Side-chain substitutions in a minibinder against a Methylobacterium aquaticum DUF3617 family protein

Target sequence: MIAALALMTTPVLAADPGFVGTWASSSKACKANPNVTGNAAFVIDRAAMYGNEWQCEIKNTVLTGEGGWRVGLACASEGDEYKRRVVWRLVGEKLHQVEGGKIATFTRCAMGDYRGHPKG

Starting binder, 72 residues: NPFDGLSDSEKQFIVNILIEQISNYQIISSAVSEAKKAAGGKAAEKLEEMEDLSDEKLVDLFTALVAVKNAQ

Backbone model:
């Protein structure tokens, strides 16, 4: 007698890319009020990267290896439009960014820490 | 691996000085240039190879630096 094992598989949901989240330069910056300081949290989702009074559309994303992406951004701030190209690498809860040879490291913020204006 | 061909002491030297110089400079190529001034021999040759890396290679270098530092 062979019992049919009906394995209850949870649906495999497509996960967001690892760069999706709320990010800041430090844990203190995660909770900062963007109306008081420019060093506050920002958001990356599947289609955009934005903070208080600035936003970028993600135009393209190319995988560059393990937890790495090259990303083209079309940005607007204070009425100006400009393009950026960034390289992102996720290591644990840190997102490393290189842009024009300059390194920045962001830490993941808790859900709901972003206190800026919503993306338009 | 940007550290291939180096002894353990040469690797430690390069990692420590690069991390210090990155904390002092906004641009990774500037930090590499400053580290090269302090280095000699094979270490200086490896640092020279790092001066013209693409942004993709620079993030690889930085993650390798952090990994070596964390293993110390």

The site lies on the target's β-strands and the loop containing G100 and G101. Helix 4 of the binder rests on target V87, R89, H96, V98 and I103, and its E56 and D60 form salt bridges with target R70 and R89. Binder residues 26 to 28 run alongside target G101, K102 and I103. All structures and outcomes described here are computed predictions, and none has been tested by experiment. Each variant is compared with its parent, the best design up to that point.

1. The predicted effect of I27L/D55G/E56M is a large reduction in target engagement, with no reliable bound structure. In the parent, I27 grazes target G101 and K102, D55 hydrogen-bonds to the backbone of G100 and G101, and E56 pairs with R70. Losing both carboxylates is a plausible cause, although the three substitutions cannot be separated. The parent is retained.

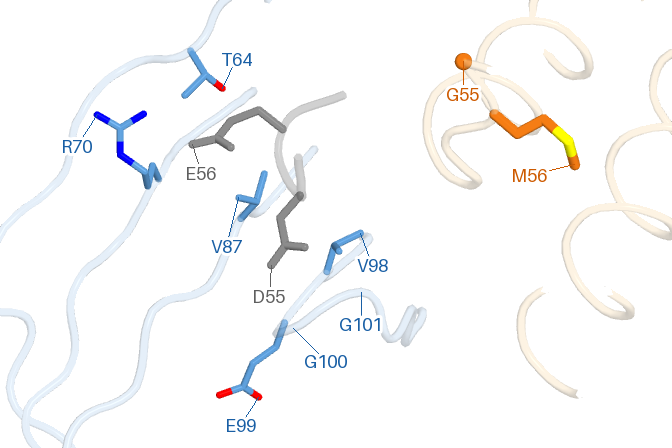
D55G/E56M, laid onto the parent's pose near target R70, G100 and G101, with old side chains gray, new ones orange and target residues blue. Dashes in these pictures mark polar contacts in a single prediction; the discussion ignores those that don't recur across predictions.

2. The D55S/L58M/F62M variant is predicted to bind far more weakly than the parent and is discarded. The model cannot place it with confidence. Serine may be too short to reproduce the hydrogen bonds of D55, while flexible methionines replace the leucine against target V98 and the aromatic ring against H96 and I103. Any of these could contribute.

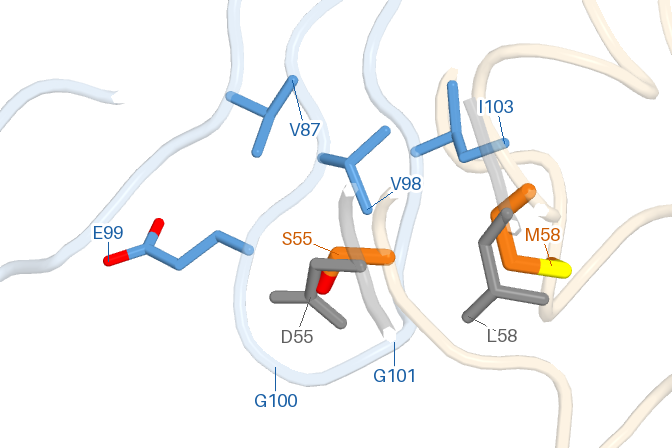
D55S/L58M near target V87, V98, G100, G101 and I103.

3. With I27T alone, predicted binding deteriorates sharply, and no dependable pose emerges. Binder I27 lies in a loop and only brushes target G101 and K102, so its contacts hardly explain so large an effect. The larger, nonpolar isoleucine may help to shape that loop, and it stays.

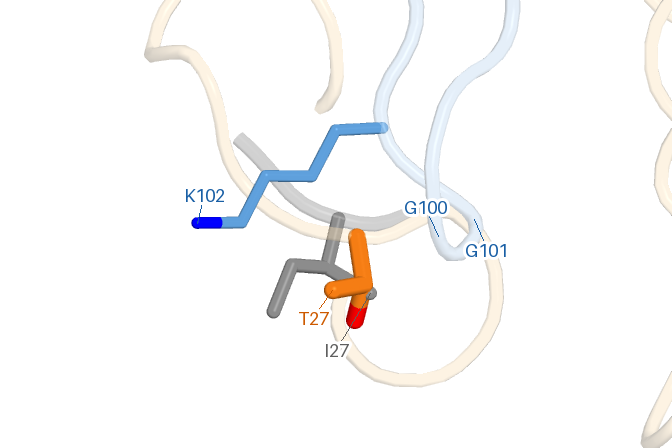
I27T beside target G100, G101 and K102.

4. F62Y is predicted to stabilize the complex. Tyrosine, like the phenylalanine before it, lies against target H96 and I103. It preserves the aromatic ring and adds a hydroxyl group, which may suit the partly polar surroundings of a histidine, although no new hydrogen bond is seen. This variant becomes the parent.

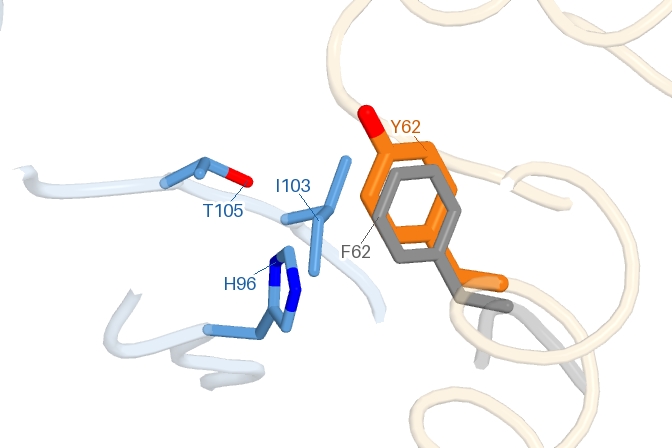
F62Y with target H96, I103 and T105.

5. Q21K improves modelled engagement of the target. Neither glutamine nor lysine at this position in helix 1 makes a persistent contact with the target, so the interface offers no direct explanation. The lysine is carried forward along with Y62.

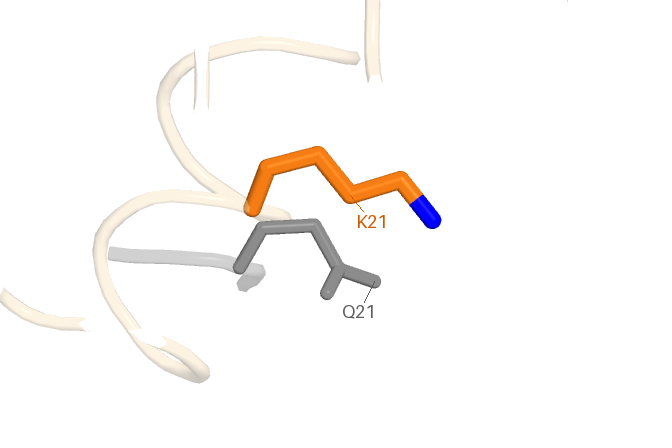
Q21K, with no target residue close enough to be drawn.

6. Made on this new parent, the I27T variant is expected to bind much less tightly. Isoleucine here rests against target K102, and threonine touches both G101 and K102. However, binder Q26 loses its backbone hydrogen bond to target I103, and D55 loses its packing against G100. Threonine thus appears to disturb the alignment of neighboring residues, and I27 is kept.

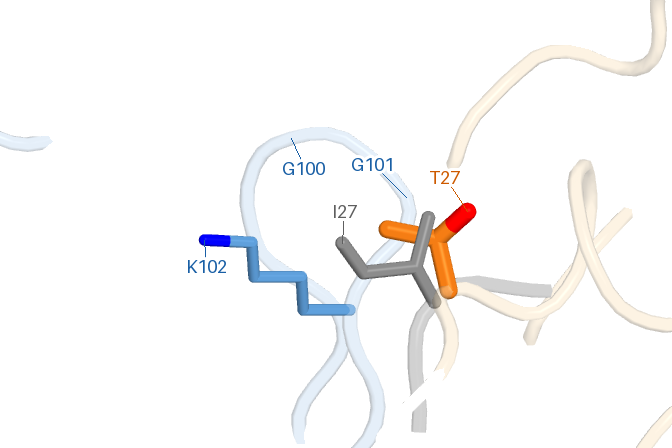
I27T next to target G100, G101 and K102.

7. After A38E, computed binding remains comparable to that of the parent. Position 38, in helix 2, has no lasting contact with the target as either alanine or glutamate, which is consistent with its tolerating a charge. The substitution is not adopted.

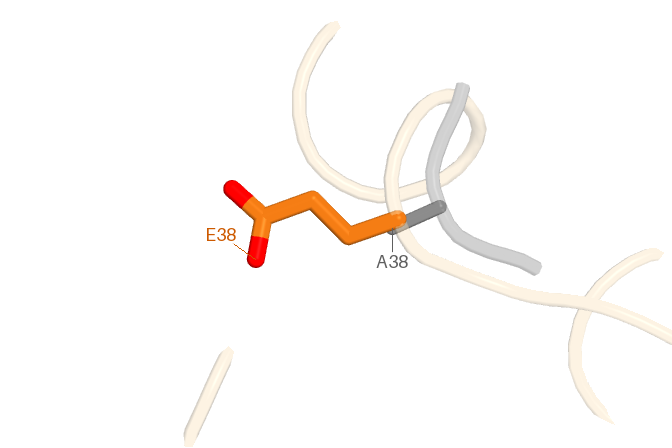
A38E, with no target residue within drawing range.

8. I27T/E49K/L58I destabilizes the predicted complex. In helix 4, I58 extends the leucine's contact with target V98 to G101 and I103, and binder K57 gains a salt bridge with target E66. Position 49 makes no steady contact. T27 again touches G101 and K102, but binder Q26 loses both K102 and its backbone bond to I103, and I28 also parts from I103. The resemblance to variant 6 suggests that T27 is the liability. The parent stands.

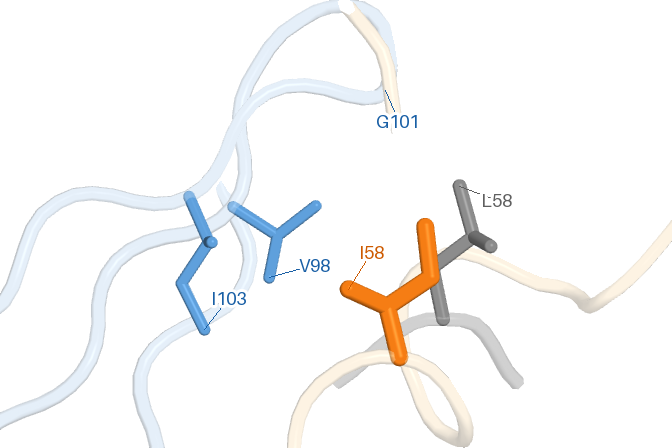
L58I with target V98, G101 and I103.

9. The modelled effect of I27T/A43P/V68I is a steep fall in engagement, and the variant is set aside. Positions 43 and 68 have no steady target contacts before or after, although proline could perturb helix 3. With T27 against target G101 and K102, binder Q26 again loses its hold on K102 and I103, and D55 loses its hydrogen bond to G100. Given its behavior alone, I27T could account for the result.

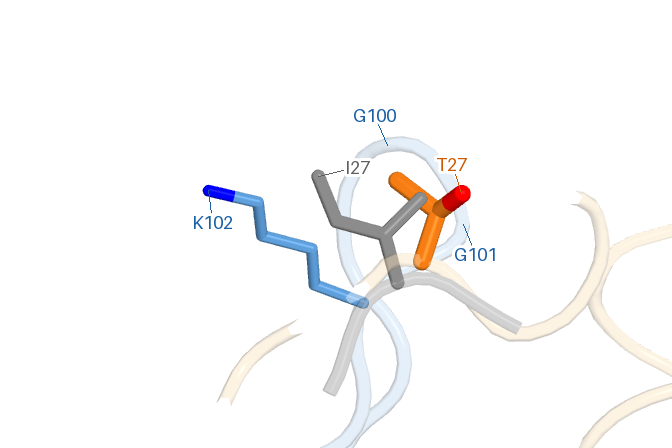
I27T alongside target G100, G101 and K102.

10. The V59A variant is likely to bind far less well than the parent. Valine, in helix 4, nestles among target V87, R89 and V98, whereas alanine scarcely reaches them. Binder T63 also loses target H96, while D60 gains a contact with E66. In this parent, removing two methyl groups probably leaves the middle of the interface underpacked. V59 is retained.

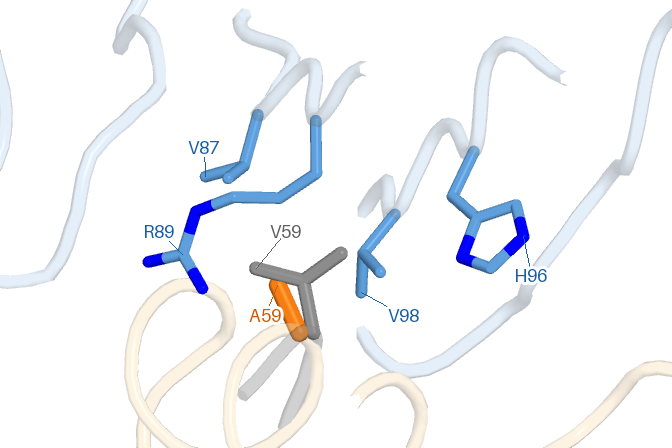
V59A among target V87, R89, H96 and V98.

11. Predicted binding after Y62H deteriorates severely, and the binder can no longer be positioned reliably. Histidine is aromatic, but it is smaller and more polar than tyrosine or phenylalanine. The surface formed by target H96 and I103 therefore seems to need a larger, more hydrophobic ring. Y62 remains.

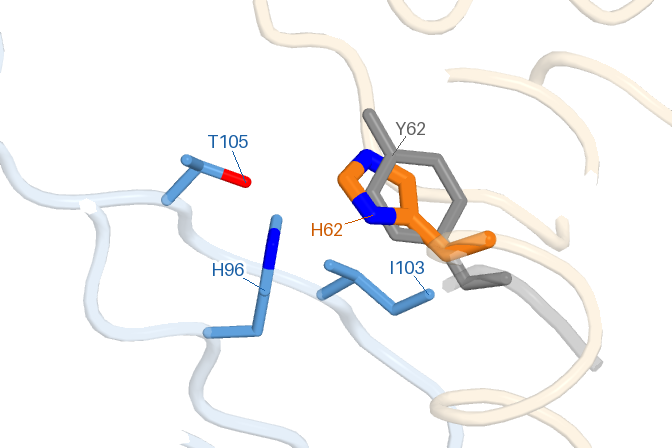
Y62H with target H96, I103 and T105.

12. L58I by itself leaves the computed stability of the complex essentially unchanged. The β-branched isoleucine keeps target V98 and also reaches G101. Elsewhere, binder D55 loses its packing against G100, and T63 withdraws from R89 and V91. These gains and losses may cancel, and the parent keeps its leucine.

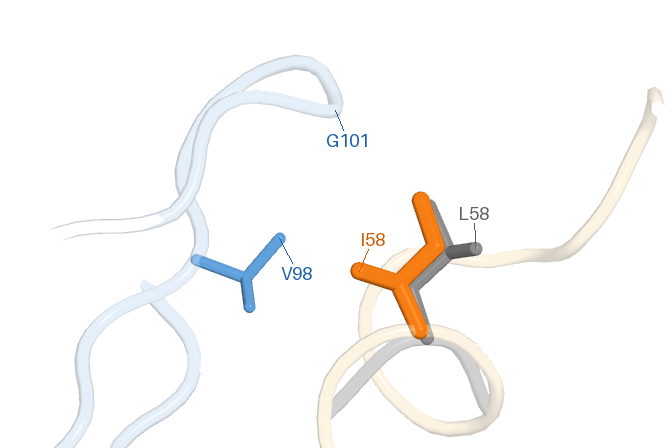
L58I beside target V98 and G101.

13. S9E/I28M/L58I increases predicted engagement. M28, in helix 2, preserves the isoleucine's backbone hydrogen bond to target G101 and its contact with I103. I58 adds G101 and I103 to its contact with V98, and binder I22 now reaches I103 as well. Position 9 has no steady contact with either side chain. Closer hydrophobic packing around I103 is a reasonable explanation, but L58I alone was neutral and the other two substitutions are not isolated. All three pass into the new parent.

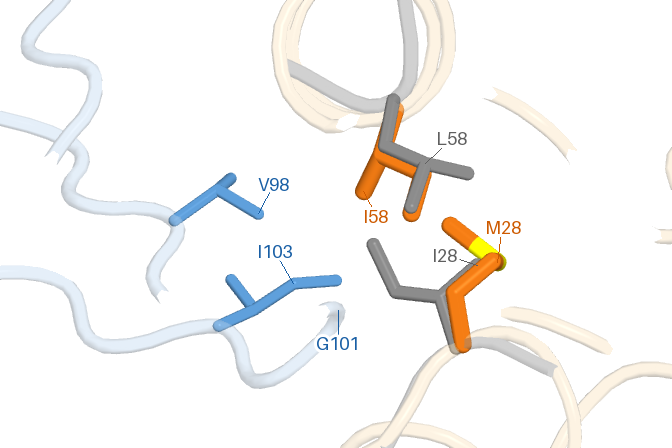
L58I and I28M around target V98, G101 and I103.

14. On this background, the V59A variant is expected to bind about as well as the parent. Alanine again makes only marginal contact with target V87, R89 and V98. Binder D55 gains target E99 and loses V87, while T63 loses V91 and H96. The contrast with variant 10 shows that the predicted cost of a substitution can depend on the rest of the sequence. The added packing around I103 may compensate here. With no gain from alanine, valine stays.

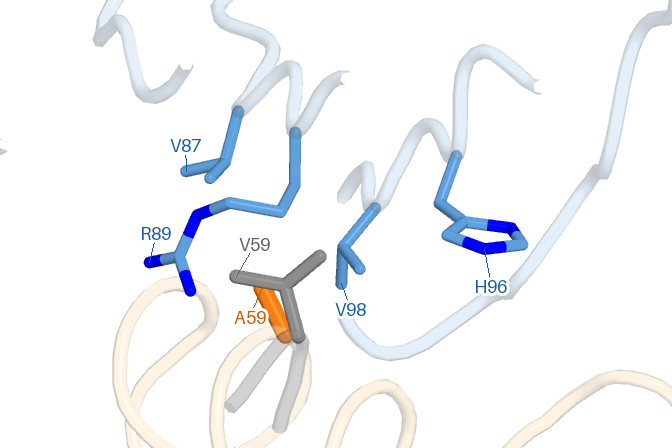
V59A near target V87, R89, H96 and V98.

15. Following A39M/V59A/T63V, modelled binding declines. A59 keeps only target R89 of the valine's partners. V63 holds target V91 but exchanges H96 for R89, and binder D55 again picks up E99. Loop position 39 makes no sustained contact in either form. Because V59A alone is tolerated in this parent, the loss probably involves T63V or A39M, perhaps in combination with it. None is kept.

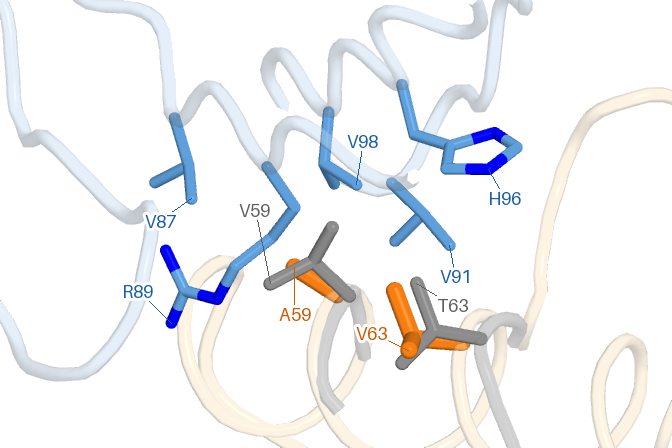
V59A/T63V facing target V87, R89, V91, H96 and V98.

16. D55N/V59E/Y62M is predicted to destabilize the complex greatly, leaving no trustworthy pose. Asparagine removes the charge that faces the backbone of target G100 and G101. Glutamate brings a charge up against V87 and V98, albeit near R89, and methionine removes the ring from H96 and I103. Each is a credible cause, and the parent is retained.

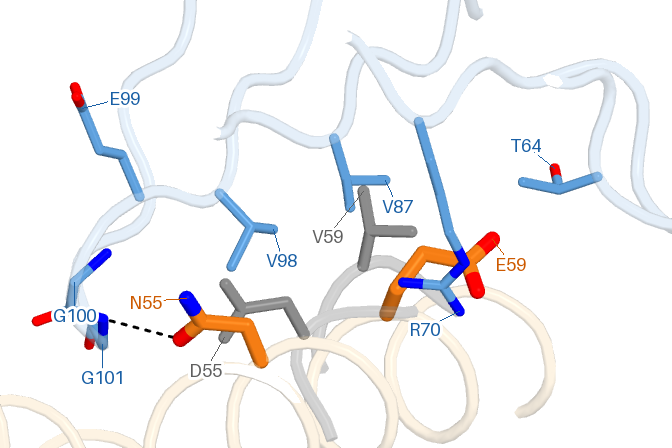
D55N/V59E near target V87, V98, G100 and G101.

The best design is variant 13, which differs from the start by S9E/Q21K/I28M/L58I/F62Y. It has a confidently modelled interface and is predicted to bind far better than the starting binder.

Final sequence: NPFDGLSDEEKQFIVNILIEKISNYQIMSSAVSEAKKAAGGKAAEKLEEMEDLSDEKIVDLYTALVAVKNAQ

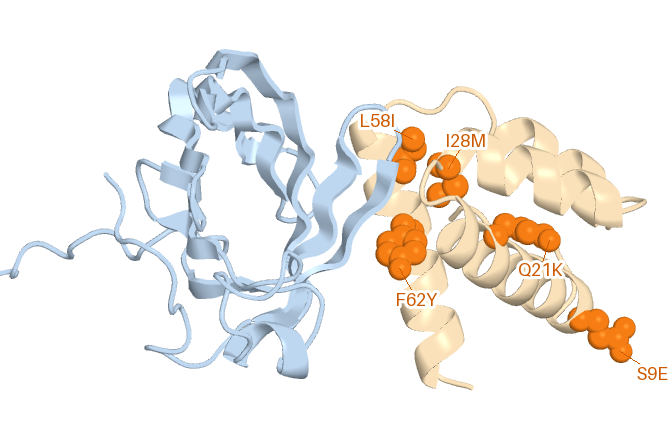
The final complex, with the target pale blue, the binder pale orange and the side chains that differ from the start shown as orange spheres.

The predictions favor a binder that covers target V87, V98 and I103 with hydrophobic side chains and anchors itself with polar contacts around them. Binder position 62 needs a large aromatic ring against H96 and I103, with tyrosine preferred to phenylalanine and histidine strongly disfavored. M28 and I58, favored as part of a combination, join I22 around I103. Valine is the safer choice at 59, since alanine is tolerated in only one of the backgrounds tried, and T63 covers target V91 and H96.

Along the target's loop and the adjoining strand, the models favor backbone hydrogen bonds from binder Q26 to I103 and from M28 to G101, with isoleucine at 27 between them. Threonine at 27 is best avoided. D55 bonds to the backbone of G100 and G101, and every variant replacing it fares much worse, though always with other substitutions present. E56 and D60 supply acidic partners for target R70 and R89, but their individual contributions remain untested. Away from the interface, the predictions also favor K21, for reasons the contacts do not reveal.